Engineer: How does a small protein grip a surface where oily side chains sit among charged ones and exposed backbone? The target is a HigA-family addiction module antidote protein from Aurantiacibacter aquimixticola.

Target: MHPSLISHPGPWMLRTFLEPYNISVTEMAKHIGVSRQNMSALLNGRSAMSARMALSFEKAFGVKADTLLRMQVAYDLAQLKLKGEEPDVKRLECVG

Starting minibinder, 64 residues: MSVEELRRALEGKSDEEIVEIYREAVERWKRRNPGKPAPVKESALREVVEAYRQYGIVDQFIDL

The predicted pose of the binder on its target:
């Protein structure tokens, strides 16, 4: 998959669940018990999907937390490649 | 339908065909769960297809 095609799980949650059900960021934050600022940062892709947040969405909506976390992993790796920020680490010589 | 059966059913399909497969799954869920809100709205199914295309994830919902 081309790195530029990997989307962040936060905006995906916003488009897939919050918008279709007319749930505001404030309502979602209140329901889950986090600040509006934390929820907004996640739903706009500015912060990472945590395991705790993924489980909260699973309980709230029935989407698998595993799905959301797999999206976050793919997004993080894609972003390093897209931005040219891959760490400069040599393969250990004792490892093939 | 099992995860493996669903994965096989999606292989080689267009986005429109995959939307229809998920729509039918939602309809089957509704028949099993009368009077309860669906786990995903039909208007959001294109986003479900996007997750399949980007990540290869077919079993995105606990109850579907």
């Amino acid at each position: 998959m081309h790195p530029s095609l990997i989307s962040h799980p936060g905006p995906w949650m916003l488009r897939t669940f919050l918008e279709p059900y007319n749930i505001s960021v404030t309502e979602m934050a209140k329901h889950i018990g986090v600040s509006r600022q934390n929820m907004s940062a996640l739903l706009n892709g500015r912060s990472a999907m945590s395991a705790r947040m993924a489980l909260s969405f699973e309980k709230a909506f029935g989407v698998k937390a595993d799905t959301l976390l797999r999206m976050q992993v793919a997004y993080d790796l894609a972003q390093l490649k897209l931005k040219g920020e891959e760490p400069d680490v040599k393969r250990l010589e004792c490892v093939g | 339908m099992s995860v493996e059966e669903l994965r096989r059913a999606l292989e080689g399909k267009s986005d429109e065909e995959i939307v229809e497969i998920y729509r039918e799954a939602v309809e089957r869920w509704k028949r099993r769960n009368p009077g309860k809100p669906a786990p995903v709205k039909e208007s959001a199914l294109r986003e479900v297809v996007e997750a399949y295309r980007q990540y290869g994830i077919v079993d995105q919902f606990i109850d579907l």

Analyst: The structures and binding effects here all come from computation, not measurement. Each step edits the template, meaning the best design so far. Edited residues are the binder's, and the partners they touch are the target's.

Engineer: Take the loop edits Ala38 to Phe, Val40 to Met and Lys41 to Met. Ala38 and Lys41 hydrogen-bond through their backbones to target Tyr21, Lys41 rests against Pro20 and Tyr21, and Val40 grazes Thr16 and Tyr21. Should I worry about wrecking binding?

Analyst: Yes, binding is predicted to worsen. No reliable pose emerges, so contacts cannot explain why.

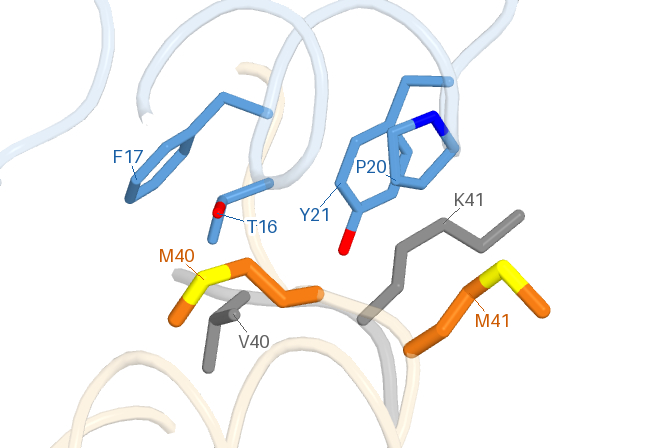
Lys41 to Met and Val40 to Met near target Pro20 and Tyr21, with old side chains gray, new ones orange and target residues blue. Each close-up shows one of several predicted models, with close polar atoms joined by dashes; the discussion ignores those that don't recur across predictions.

Engineer: Loop residue Gln60 touches target Thr67 and pairs backbones with Lys64. Does Gln60 to Leu compromise binding?

Analyst: No, it is predicted to match the template, which stays. Leucine keeps both contacts, suggesting the side-chain amide is dispensable.

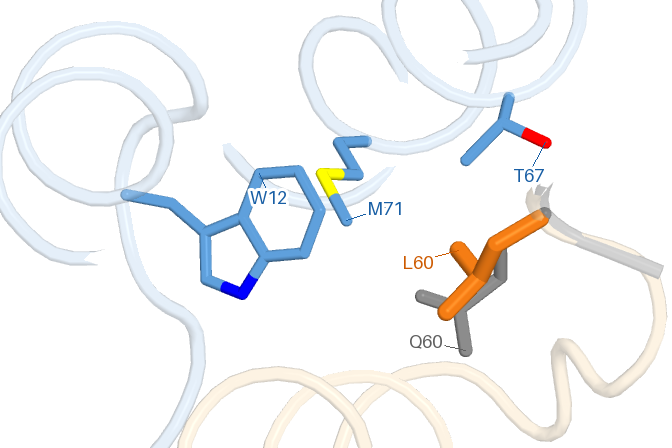
Gln60 to Leu near target Trp12, Thr67 and Met71.

Engineer: In helix 3, Glu47 and Glu50 form salt bridges with target Arg15. What is your estimate for Glu47 to Arg and Glu50 to Ala, with Gln60 to Asn beside Thr67?

Analyst: Binding weakens, by this estimate, and there is no dependable pose. Removing both acids while placing a positive charge near Arg15 may be responsible, but no edit is isolated.

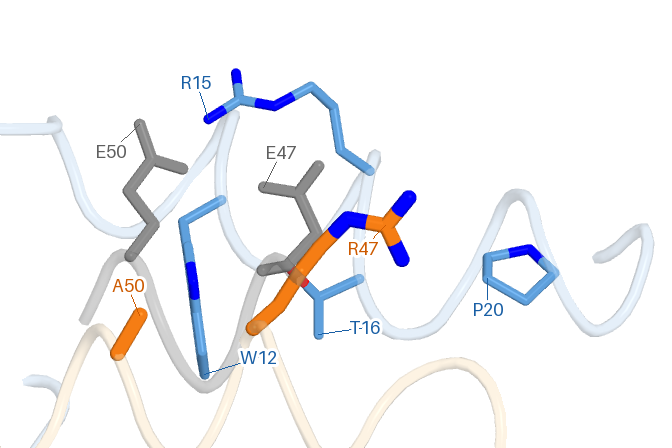
Glu47 to Arg and Glu50 to Ala near target Arg15.

Engineer: Loop residue Pro37 has no steady partner, Glu47 touches target Trp12, Arg15 and Thr16, and Gln60 meets Lys64 and Thr67. Do Pro37 to Met, Glu47 to Gly and Gln60 to Leu make the binder stickier?

Analyst: Yes, stickier in the prediction, and this becomes the template. Met37 reaches target Tyr21 and Phe61, Leu60 adds Trp12, and Gly47 keeps only the backbone hydrogen bond to Trp12. Added nonpolar packing plausibly outweighs the lost salt bridge.

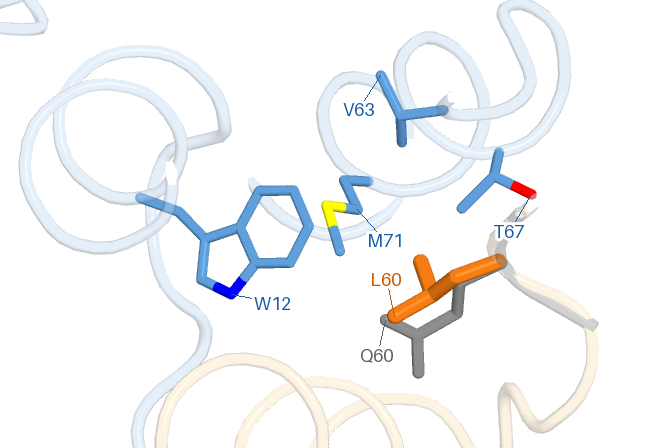
Gln60 to Leu near target Trp12, Val63 and Thr67.

Engineer: Next are Gly47 to Tyr, Val48 to Tyr and Ile62 to Val. Gly47 bonds to target Trp12, its helix neighbor Val48 brushes Thr16, and loop residue Ile62 lies against Glu58 and Gly62. Stronger binder or weaker?

Analyst: A weaker one, as modelled. Both tyrosines pack against Thr16 and Val62 keeps its partners, but binder Val40, Lys41 and Glu50 lose contacts. Adjacent bulky rings may shift how the binder sits.

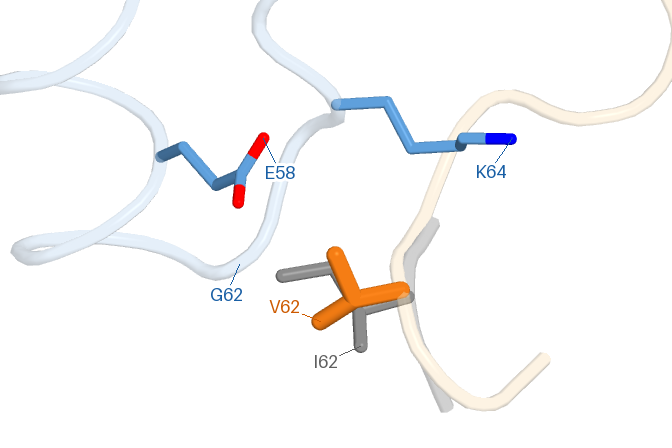
Ile62 to Val near target Glu58, Gly62 and Lys64.

Engineer: Met37 touches target Tyr21 and Phe61, Ala44 in helix 3 touches Thr16 and Pro20, and Gly47 bonds to Trp12. Are Met37 to Leu, Ala44 to Ser and Gly47 to Asp an upgrade?

Analyst: No, a large predicted downgrade. Ser44 gains a hydrogen bond to Thr16's backbone but leaves Pro20, Leu37 misses target Phe61, and both Asp47 and binder Leu60 lose Trp12. The new bond probably cannot repay those losses.

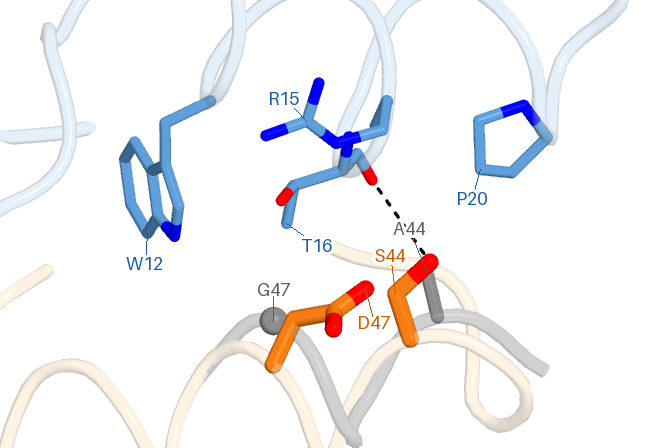
Ala44 to Ser and Gly47 to Asp near target Trp12 and Thr16.

Engineer: Ala25, in helix 2, has no steady target contact. I'm worried Ala25 to Lys might wreck binding. Should I be?

Analyst: No, it is expected to enhance it, and it joins the template. Lys25 has no steady partner either. Binder Asp59 gains a salt bridge with target Arg70, but the contacts don't explain how the edit leads to that.

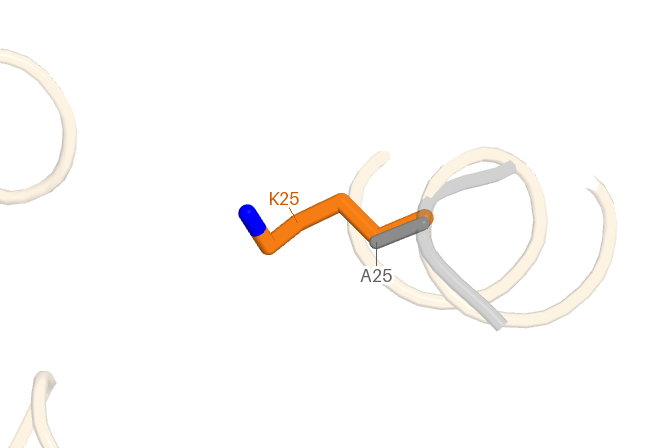
Ala25 to Lys, with no target residue close enough to draw.

Engineer: Lys41 packs and hydrogen-bonds with target Pro20 and Tyr21, while in helix 3 Val48 skims Thr16 and Arg53 skims Met1. Do Lys41 to Glu, Val48 to Thr and Arg53 to Asn compromise binding?

Analyst: Yes, severely in the prediction, leaving no trustworthy pose. Lys41 has the most contact to lose, but the cause is unresolved.

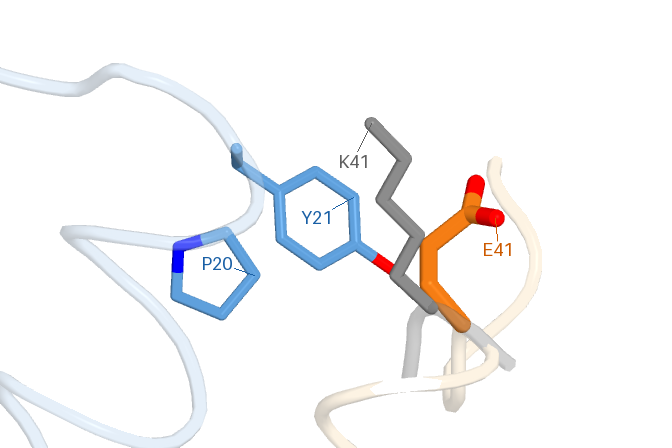
Lys41 to Glu near target Pro20 and Tyr21.

Engineer: Gly47 bonds to target Trp12, Gln54 in helix 3 hydrogen-bonds to Leu5 and Ser7, and Leu60 rests on Trp12, Val63 and Thr67. Do Gly47 to Tyr, Gln54 to Leu and Leu60 to Phe strengthen, weaken or preserve binding?

Analyst: They strengthen it, by this estimate, and all enter the template. Tyr47 adds packing against Arg15 and Thr16, Leu54 touches Ser7 without the hydrogen bonds, and Phe60 spans Trp12, Thr67 and Met71. The rings may bury more surface, though Tyr47 also appears in an earlier losing combination, so context seems to matter.

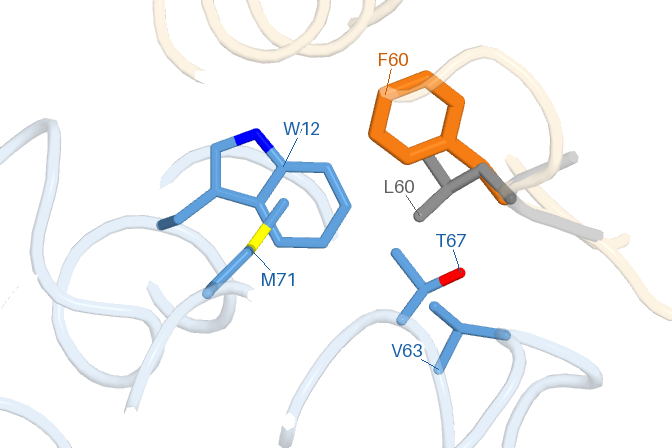
Leu60 to Phe near target Trp12, Thr67 and Met71.

Engineer: Loop residue Asp59 forms salt bridges with target Lys64 and Arg70, bonds through its backbone to Thr67, and sits near the like-charged Asp66. Does Asp59 to Ile make the binder stickier?

Analyst: No, far less sticky, as computed. Ile59 touches Trp12 instead, and binder Phe60 loses Trp12 and Thr67. The acid probably anchors this loop to the positive side chains, keeping the neighboring ring seated.

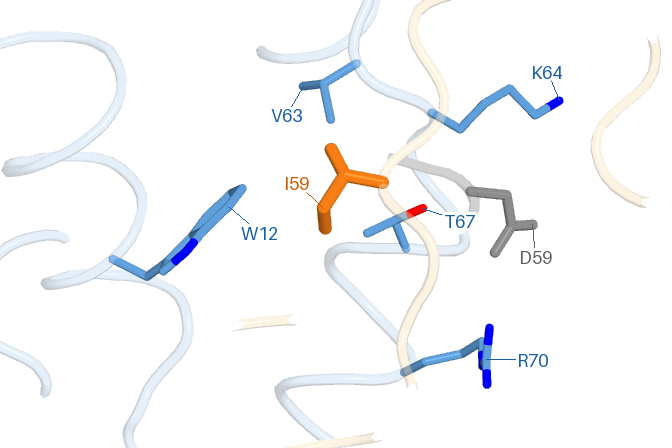
Asp59 to Ile near target Trp12, Lys64 and Arg70.

Engineer: In that loop, Ile57 lies on target Thr67 and Arg70, Asp59 holds its salt bridges, and binder Phe61 meets Phe17. Do Ile57 to Tyr, Asp59 to Asn and Phe61 to Tyr give a stronger binder or a weaker one?

Analyst: A much weaker one, by prediction. Tyr57 keeps only Arg70, Asn59 loses the bridges, and Tyr61 trades Phe17 for Lys64. Binder Phe60 also loses its backbone bond to Lys64, suggesting the loop is displaced.

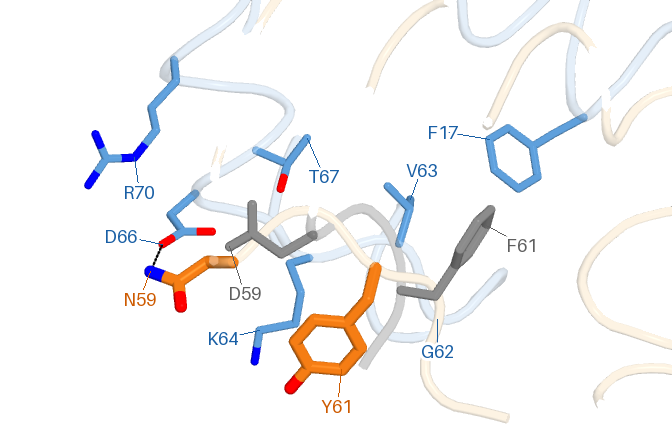
Asp59 to Asn and Phe61 to Tyr near target Phe17, Lys64 and Arg70.

Engineer: Leu54 touches target Ser7, Asp59 bridges Lys64 and Arg70, and Ile62 contacts Glu58, Gly62 and Lys64. Are Leu54 to Phe, Asp59 to Asn and Ile62 to Tyr an upgrade?

Analyst: No, a predicted downgrade. Phe54 keeps Ser7, Tyr62 loses Lys64, and Asn59 still touches Lys64 and Thr67 but forms no salt bridge. Asparagine is about aspartate's size, so the missing charge is a plausible contributor.

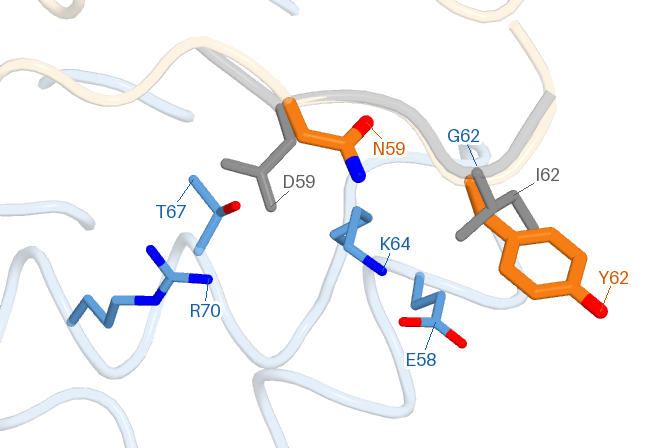
Ile62 to Tyr and Asp59 to Asn near target Glu58, Lys64 and Arg70.

Engineer: Should I worry about Leu54 to His, given that leucine's contact with target Ser7?

Analyst: No, it seems to leave predicted binding alone, and the template stays. His54 hydrogen-bonds to target Leu5's backbone instead, perhaps an even trade.

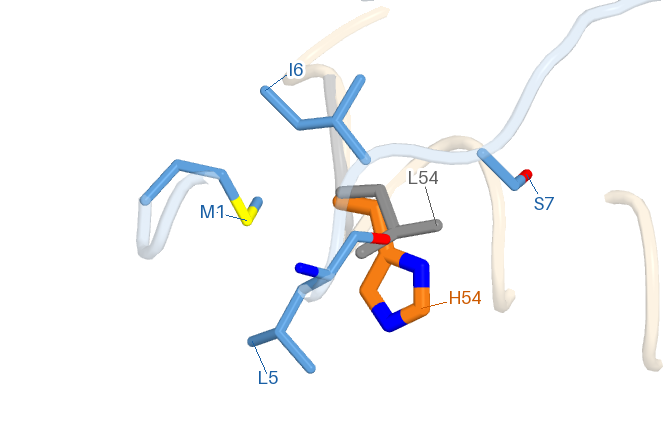
Leu54 to His near target Leu5 and Ser7.

Engineer: Binder Phe61 sits against target Phe17. Does Phe61 to Arg compromise binding relative to the template?

Analyst: Yes, the predicted loss is large. Arg61 still touches Phe17, adds Gly62 and hydrogen-bonds to the backbone of the target's own Phe61, which binder Met37 no longer reaches. This aromatic patch probably suits a nonpolar ring better than a charge that is costly to take out of water.

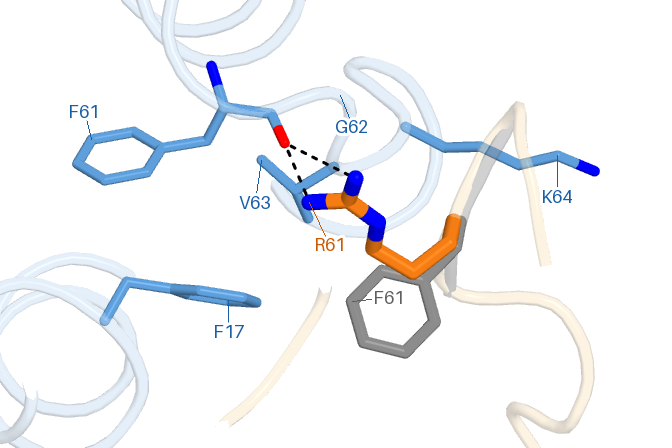
Binder Phe61 to Arg near target Phe17, Phe61 and Gly62.

Engineer: What is your estimate for Lys41 to Leu, Phe61 to Asn and Ile62 to Arg? Lys41 touches target Pro20 and Tyr21, binder Phe61 touches Phe17, and Ile62 touches Glu58, Gly62 and Lys64.

Analyst: Binding weakens greatly, by this estimate. Leu41 keeps its partners and Arg62 gains a salt bridge with Glu58, but Asn61 leaves Phe17 and bonds to target backbone. The new polar contacts apparently cannot replace the ring.

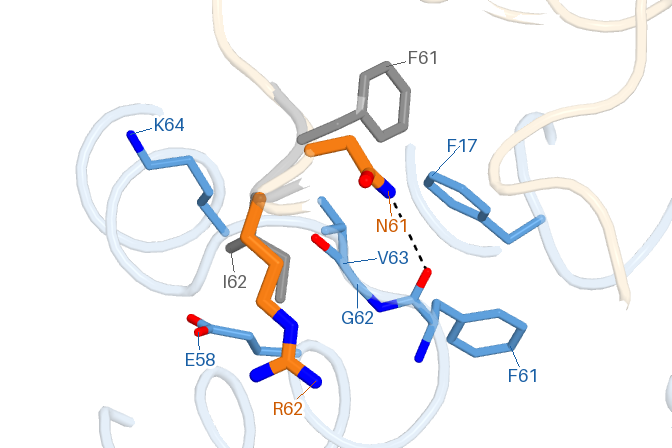
Ile62 to Arg and Phe61 to Asn near target Phe17 and Glu58.

Engineer: Ala38 bonds to target Tyr21, Lys41 rests on Pro20 and Tyr21, and binder Phe61 meets Phe17. Do Ala38 to Phe, Lys41 to Val and Phe61 to Gln make it stickier?

Analyst: No, far less sticky, as modelled. Phe38 covers target Tyr21, Ile23 and Phe61, while binder Met37 loses its packing there. Val41 keeps its partners, and Gln61 touches Phe17 and bonds to target Phe61's backbone. Both a displaced Met37 and polarity at binder position 61 may contribute.

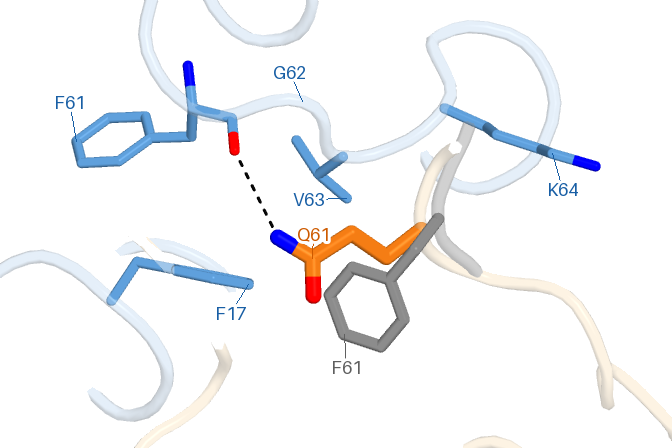
Binder Phe61 to Gln near target Phe17 and Phe61.

Engineer: Which design comes out best?

Analyst: The template carrying Ala25 to Lys, Pro37 to Met, Glu47 to Tyr, Gln54 to Leu and Gln60 to Phe. It is predicted to bind far better than the start, with a confidently modelled interface.

Final design: MSVEELRRALEGKSDEEIVEIYREKVERWKRRNPGKMAPVKESALRYVVEAYRLYGIVDFFIDL

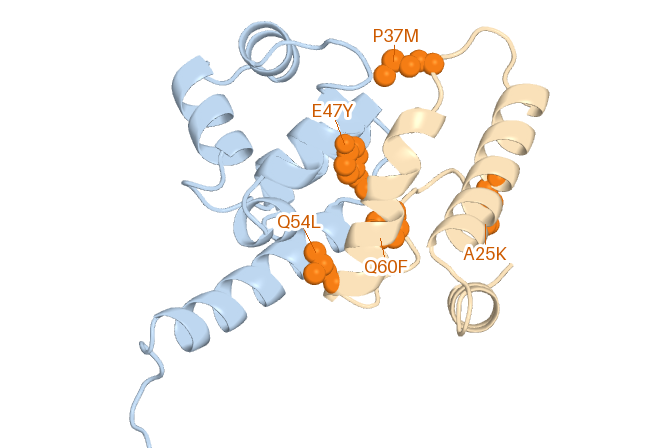
The final complex, with the target pale blue, the binder pale orange and side chains that differ from the start as orange spheres.

Engineer: So what does this target want from a binder?

Analyst: The predictions most clearly favor aspartate at binder position 59, facing target Lys64 and Arg70, and phenylalanine at 61, against target Phe17. Single edits support both. Around them, binder residues 60 and 62 pair backbones with target Lys64 and Gly62.

Grouped edits suggest large hydrophobic side chains elsewhere: Met37 against target Tyr21 and Phe61, Phe60 against Trp12, Thr67 and Met71, and, depending on context, Tyr47 across Arg15 and Thr16 with its backbone bonded to Trp12. Binder position 54 accepts leucine or histidine, and Lys25 helps predicted binding without steady contact.

The predictions argue against removing the binder's charge at 59 or adding polarity at 61, and, less certainly, against replacing Lys41 or Val48. They also disfavor gaining a hydrogen bond or salt bridge at the expense of packing against the target's aromatic residues.